Researcher: The site on mannose-6-phosphate isomerase from Acaryochloris mixes greasy side chains with exposed backbone and charged groups, spread over strands and loops. How does a helical minibinder cover the hydrophobic parts without stranding the polar ones?

The target sequence is: MSNFPMSAHPTPIRKNAHLEQQPWGTLTILDTGPSYQIKRLEVNPGQSLGRQLHQHLNIHWIVVAGLAKVTDNTKKMLLGADQSWYVPRQTCHCLENPGRFPLTLMAVEHCVFLGEGDSLQGSVGYLCSA

The starting binder is: SMSLKELIRIFSRKRREAIRTEQELIEAINNDDGSKESKKRMKELLKEIKKLKNQLYKILKKIKKFGGEAYKQYRYFYLETEEAIEILEDYV

Structure prediction before any mutation:
């Protein structure tokens, strides 16, 4: 009888998930609405997302497993499992995995478009692409 | 003399204590105001995690005598604790 090797503990990909390979790991889009996106990030040991700046995105990060180092305009912070961090729009930030174990995060991104009504007409997709 | 099942229960309880203390240390590091009191609390929490790590190691050695997948799994959990201490110690 053949058995699947248990040394790799694969997680089934959900049918409507949208997985993207990245130099630092993987990004999986779990759900998308007009004003939000929910993502799972898997950051390889020692890797970083690089510096990010979003004009219209407020982001809530939640660490599922591992240890994250978050750097923003105002300070550096560490996040362990079950801890979270809010990054308001227009905040330069960087997220990295300083450890030697995989880092898994969830991100809830809210698109906060401040223009008066001008972006809502004719749009049925996600309003923030970045 | 303890069964594998009992060793796993004890290990899991100590691991939860270590994770909780790790979270407290992370909060203390993030909220450090530079005071003597803040530094003292961070050092106390780091010492506590190191104590829990040593206790986990002793239990892991007993689990090792049963071998197999149980040892591999619990060694992985132990190494996660050891790694967290290594990283967090640089901030204390």
């Amino acid at each position: 009888m053949s058995n699947f090797p248990m040394s790799a503990h694969p997680t089934p990909i959900r049918k409507n998930a949208h997985l993207e390979q990245q130099p630092w790991g993987t990004l999986t889009i779990l759900d998308t609405g007009p004003s939000y996106q929910i993502k799972r990030l898997e950051v390889n040991p020692g890797q970083s997302l690089g510096r990010q700046l979003h004009q219209h995105l407020n982001i809530h990060w939640i660490v599922v497993a591992g240890l994250a180092k978050v750097t923003d305009n105002t300070k550096k912070m560490l996040l362990g499992a079950d801890q979270s961090w809010y990054v308001p729009r227009q905040t330069c930030h960087c997220l990295e995995n300083p450890g030697r174990f995989p880092l898994t995060l969830m991100a809830v991104e809210h698109c906060v478009f401040l223009g008066e009504g001008d972006s809502l007409q004719g749009s049925v997709g996600y309003l923030c692409s970045a | 003399s303890m069964s594998l099942k009992e060793l796993i229960r004890i290990f899991s309880r100590k691991r939860r204590e270590a994770i909780r203390t790790e979270q407290e240390l992370i909060e203390a590091i993030n909220n450090d105001d530079g005071s003597k009191e803040s530094k003292k609390r961070m050092k106390e929490l780091l010492k506590e995690i190191k104590k829990l790590k040593n206790q986990l190691y002793k239990i892991l050695k007993k689990i090792k005598k049963f071998g197999g997948e149980a040892y591999k799994q619990y060694r992985y959990f132990y190494l996660e604790t050891e790694e967290a201490i290594e990283i967090l110690e640089d901030y204390v």

Modeller: The structures and the effects on binding are all computed, so treat them as plausible estimates rather than measurements.

On the binder's first helix, Ile26 and Ile29 rest against target Leu78, with Ile26 also reaching Leu79 and Gln83. Binder Gln23 and Asn30 hydrogen-bond to the backbone of target Ala81 and Leu78, respectively. On the third helix, Tyr76, Glu80 and Glu83 meet target Phe101, while Glu83 and Glu86 pair with target Arg100. Binder Ile87 covers target Leu67 and Pro98, and Tyr91 lies against target Leu78.

Researcher: Each candidate is compared with the incumbent, the best design so far. What does Glu22→Asp do in the binder's first helix?

Modeller: The modelled interaction is essentially unchanged. Neither side chain has a lasting contact with the target, so shortening the acid seems to cost little. The starting design remains the incumbent.

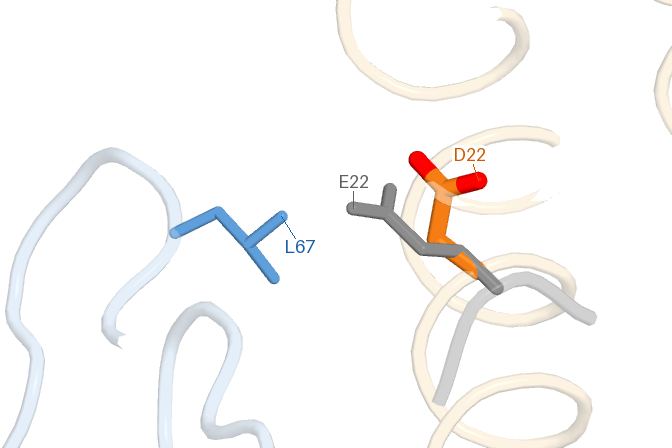
Glu22→Asp near target Leu67, with the old side chain in gray, the new one in orange and target residues in blue. Each close-up shows one of several predicted models, with close polar atoms joined by dashes; the description keeps to bonds found in a majority of the models.

Researcher: And Glu22→Tyr?

Modeller: That candidate is predicted to bind worse and is set aside. Tyrosine finds no stable partner either, but the binder shifts and its Ile26 loses touch with target Gln83. The bulky ring may disturb the fit indirectly.

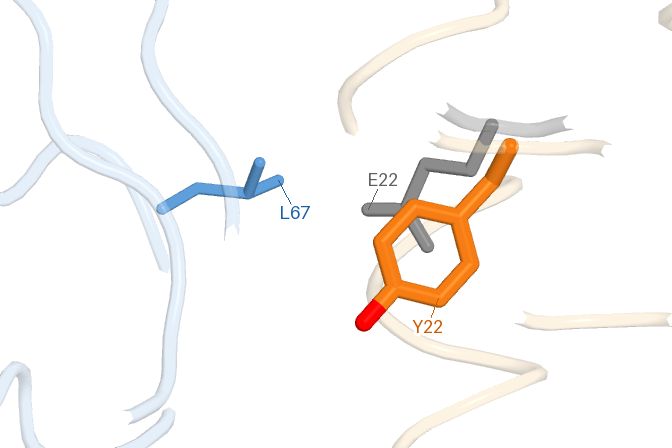
Glu22→Tyr, shown with target Leu67.

Researcher: What about Ile26→Asp with Leu88→Val on the third helix?

Modeller: The modelled interface deteriorates sharply, and the binder can no longer be placed reliably. Ile26 lies against target Leu78, Leu79 and Gln83, whereas Leu88 only grazes Leu78. Putting a carboxylate against leucines is the likelier problem, since it sheds water without gaining a partner, but the changes come together.

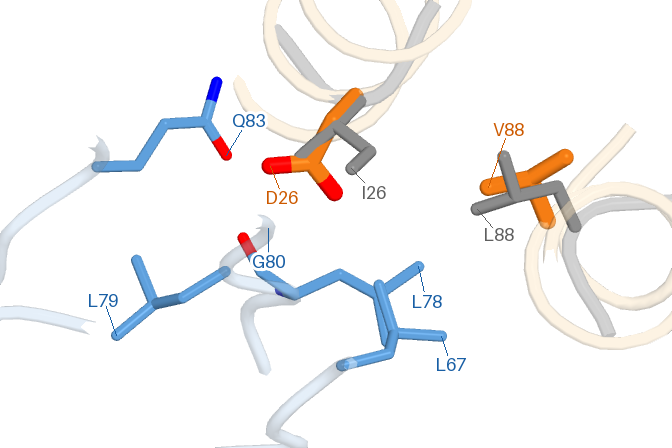
Ile26→Asp and Leu88→Val laid onto the earlier pose, with target Leu67, Leu78, Leu79 and Gln83.

Researcher: How does Gln23→Asp with Asn30→Gln fare?

Modeller: It scores far below the incumbent, with no trustworthy pose. Both original amides bond to target backbone, and Asn30 also leans on target Met77. Aspartate cannot normally donate a hydrogen bond, and glutamine carries its amide one carbon farther out. Either could upset the fit.

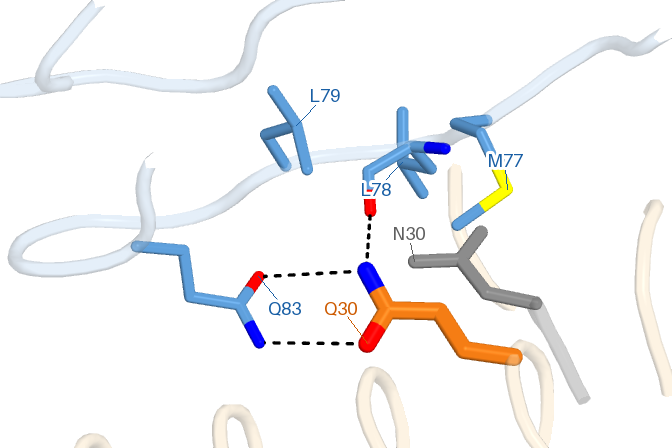
Asn30→Gln beside target Met77, Leu78, Leu79 and Gln83.

Researcher: Suppose the only change is Asn30→Val.

Modeller: Predicted binding is much worse, and the binder's position becomes uncertain. Here one change is responsible. Valine is close to asparagine in size, but its side chain cannot hydrogen-bond to the backbone of target Leu78. I infer that this spot needs a precisely placed polar group, though valine's branching also suits a helix poorly.

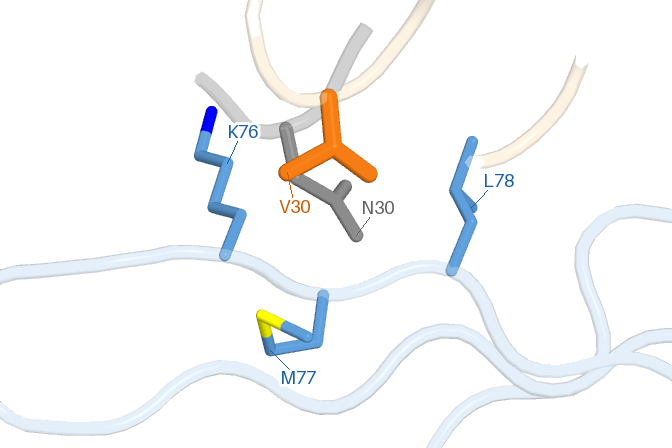
Asn30→Val beside target Lys76, Met77 and Leu78.

Researcher: Then Asn30→Phe together with Tyr91→Ser?

Modeller: The modelled interaction gets far weaker, and no convincing arrangement emerges. Phenylalanine also lacks the amide, while serine removes the ring that lies on target Leu78. The result fits a need for Asn30, but says little about Tyr91 by itself.

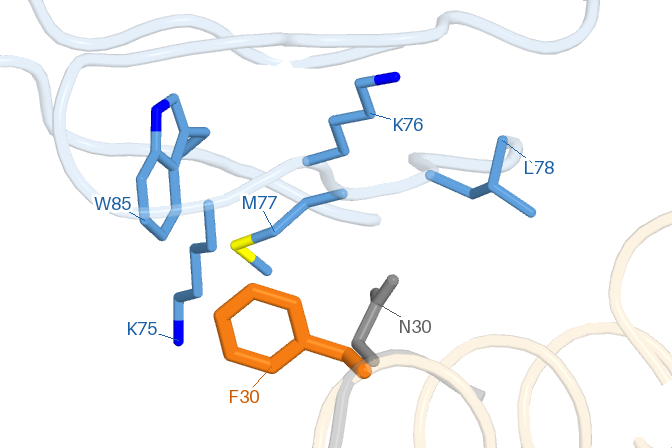
Asn30→Phe laid onto the earlier pose, with target Lys76, Met77, Leu78 and Trp85.

Researcher: What happens with Glu27→Gln in the first helix?

Modeller: It scores level with the incumbent, which stays. Acid and amide alike just brush target Gln83, so the charge appears unimportant. Binder Ile26 loses its contact with Gln83 here too, which suggests that this loss alone does not explain the result with Tyr22.

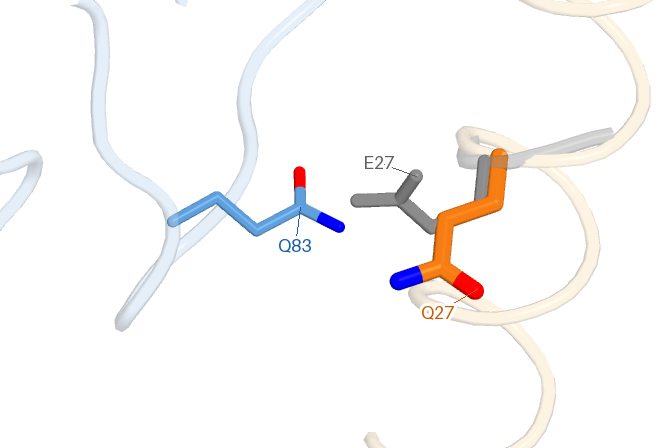
Glu27→Gln next to target Gln83.

Researcher: How about Ile26→Phe and Glu83→Asn?

Modeller: The pair is predicted to bind much worse, without a dependable pose. Phenylalanine keeps position 26 hydrophobic but may be too large for the space by target Leu78 and Leu79. Binder Glu83 lies along target Gly99, Arg100 and Phe101, engaging both the charge and the backbone of Arg100. The shorter, neutral asparagine cannot form that salt bridge. Either change could be to blame.

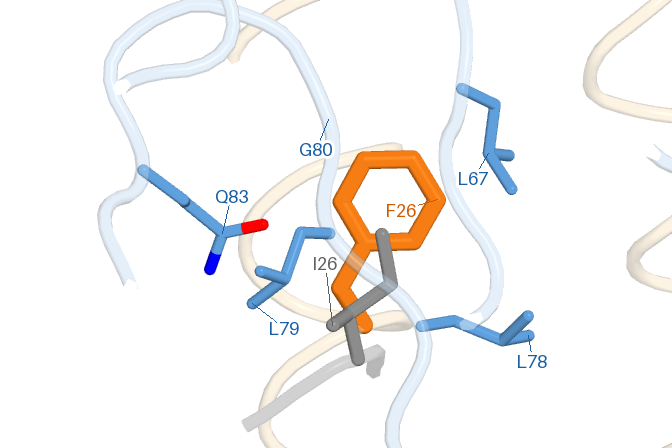
Ile26→Phe among target Leu67, Leu78, Leu79 and Gln83.

Researcher: And Glu80→Asn with Glu83→Lys?

Modeller: The modelled interface deteriorates badly, leaving the binder's placement unresolved. Both glutamates touch target Phe101, and lysine puts a positive charge where an acid pairs with target Arg100. Repulsion is plausible, although Asn80 may contribute.

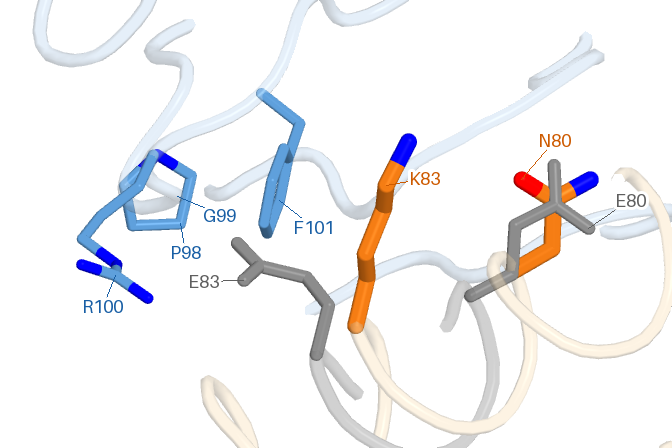
Glu80→Asn and Glu83→Lys by target Pro98, Gly99, Arg100 and Phe101.

Researcher: What comes of Gln23→Val with Ile26→Gln?

Modeller: This candidate scores far below the incumbent and has no credible pose. Valine gives up the side-chain bond to target Ala81, and glutamine brings a polar group to target Leu78 and Leu79. Losing the isoleucine's hydrophobic fit could explain it, but the two effects cannot be separated.

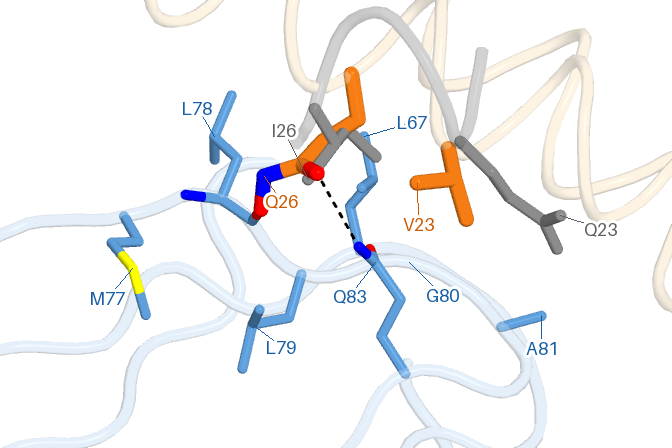
Gln23→Val and Ile26→Gln near target Leu78, Leu79, Ala81 and Gln83.

Researcher: What about Glu80→Ala with Ile87→Tyr?

Modeller: The modelled interaction gets much stronger, and this becomes the incumbent. Tyr87 keeps the isoleucine's contacts with target Leu67 and Pro98 and extends to Leu78. Ala80 still touches target Phe101. The binder shifts, bringing its Ala84 onto target Leu67.

Some contacts go: binder Ile26 leaves target Gln83, Ile29 leaves Leu78, and Glu83 loses its bond to the Arg100 backbone. The broad ring probably covers the hydrophobic patch more fully, while alanine favors a helix and removes a charge beside Phe101. Neither change can take the credit alone.

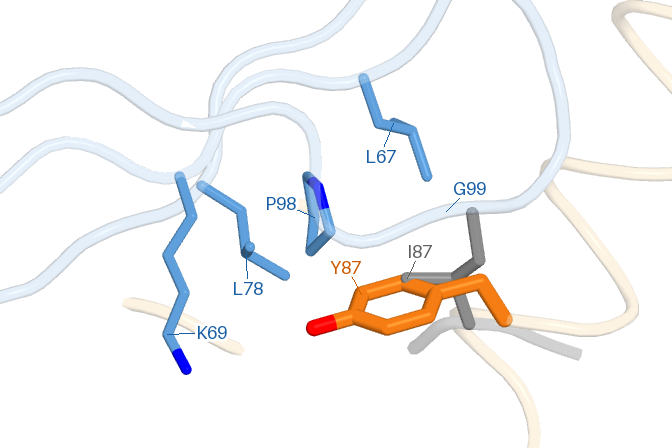
Ile87→Tyr with target Leu67, Lys69, Leu78 and Pro98.

Researcher: With Ala80 and Tyr87 carried forward, what does Leu7→Ala do?

Modeller: Predicted binding hardly moves, so Leu7 stays. This part of the first helix is away from the target, and neither residue makes a steady contact with it.

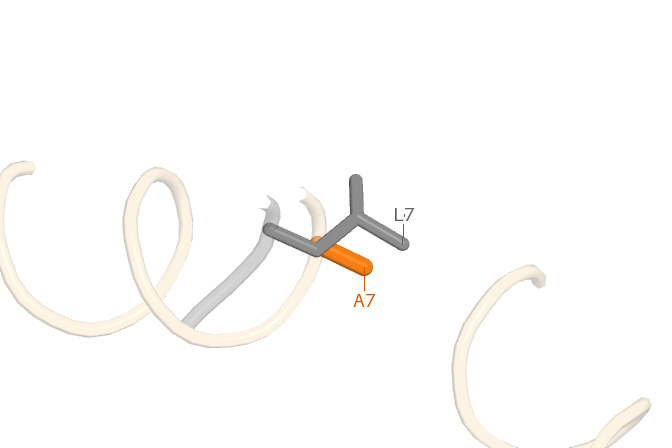
Leu7→Ala, with no target residue close enough to be drawn.

Researcher: And the binder's own Leu79→Asp, on the third helix?

Modeller: The modelled interface holds about even, and the incumbent stands. Leucine touches target Phe101 in this pose, and so does aspartate. Perhaps the contact is peripheral enough for the carboxylate to remain in water.

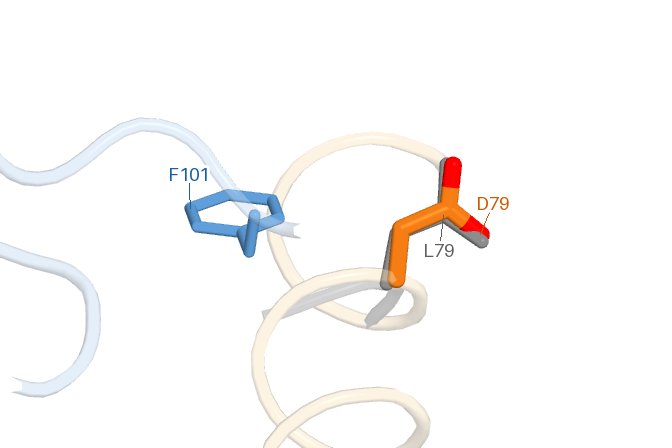
Binder Leu79→Asp beside target Phe101.

Researcher: What follows from Glu86→Pro?

Modeller: It scores about the same as the incumbent and is not kept. The salt bridge to target Arg100 disappears, and proline makes no lasting contact in its place. An exposed ion pair may be worth little, since water competes for both charges. Proline also tends to disrupt helices, and the contacts do not explain why it is tolerated.

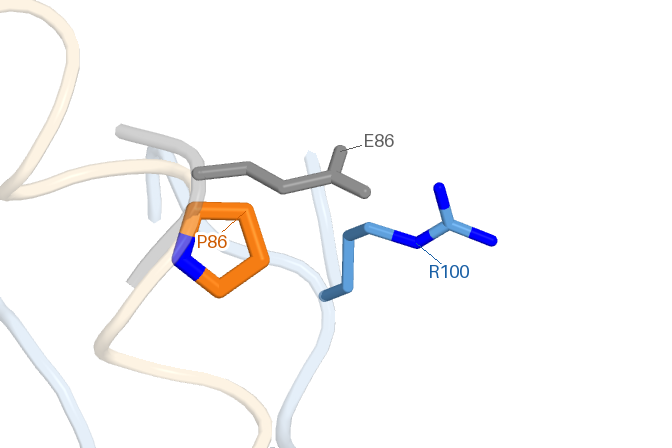
Glu86→Pro near target Arg100.

Researcher: How does Gln73→Glu compare?

Modeller: There is no appreciable difference in predicted binding, so Gln73 remains. This third-helix residue trades a glancing contact with target Asn3 for one with Pro5. The added charge seems to find no useful partner.

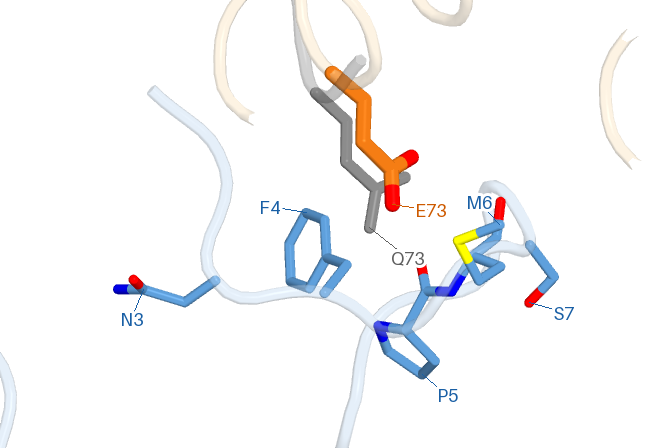
Gln73→Glu near target Asn3, Phe4, Pro5, Met6 and Ser7.

Researcher: And Gln23→Gly?

Modeller: The modelled interface improves, and this candidate becomes the incumbent. In the preceding design, Gln23 bonds to the backbone of target Ala81 and rests against Gln83. Glycine gives up those side-chain contacts, but its own backbone hydrogen-bonds to Gln83. Removing the side chain may let the helix sit closer. The glutamine is evidently dispensable in this pose, so the earlier candidates with Asp23 and Val23 do not show that its amide is required.

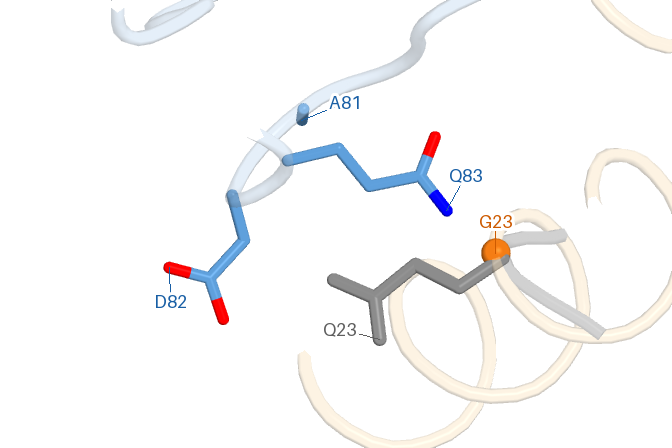
Gln23→Gly beside target Ala81, Asp82 and Gln83.

Researcher: Which design comes out best overall?

Modeller: The one carrying Gln23→Gly, Glu80→Ala and Ile87→Tyr. It is predicted to bind far better than the start, with a confidently modelled interface.

Its sequence is: SMSLKELIRIFSRKRREAIRTEGELIEAINNDDGSKESKKRMKELLKEIKKLKNQLYKILKKIKKFGGEAYKQYRYFYLATEEAIEYLEDYV

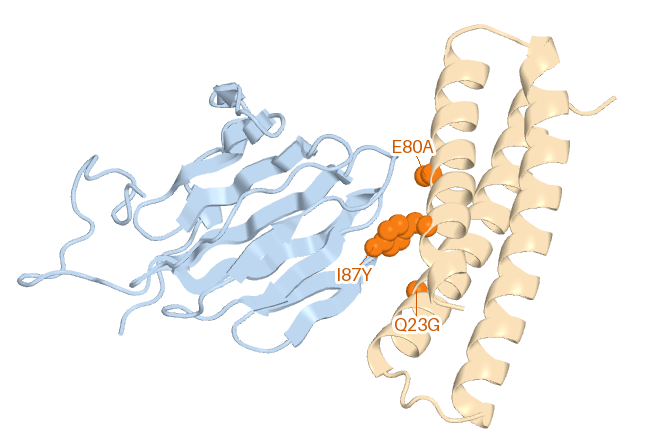
The final complex, with the target in pale blue, the binder in pale orange and the side chains that differ from the start as orange spheres.

Researcher: So what does this target want from a binder?

Modeller: The predictions favor hydrophobic cover over target Leu67, Leu78 and Pro98, supplied by the binder's Tyr87 with Ala84, Leu88 and Tyr91 around it. Target Phe101 is met by binder Tyr76, Leu79, Ala80 and Glu83. The large ring at 87 and the small side chain at 80 are supported as a pair.

On the first helix, they favor asparagine at 30 to bond with the backbone of target Leu78, isoleucine at 26 against target Leu78 and Leu79, and glycine at 23 facing target Gln83. Binder positions 7, 27, 73, 79 and 86 tolerate the changes tried, even the loss of a salt bridge.

The predictions argue against replacing Asn30 or putting a bulky ring at 22. They also discourage polar or oversized residues at 26 and asparagine or lysine in place of Glu83, though that evidence comes only from paired changes.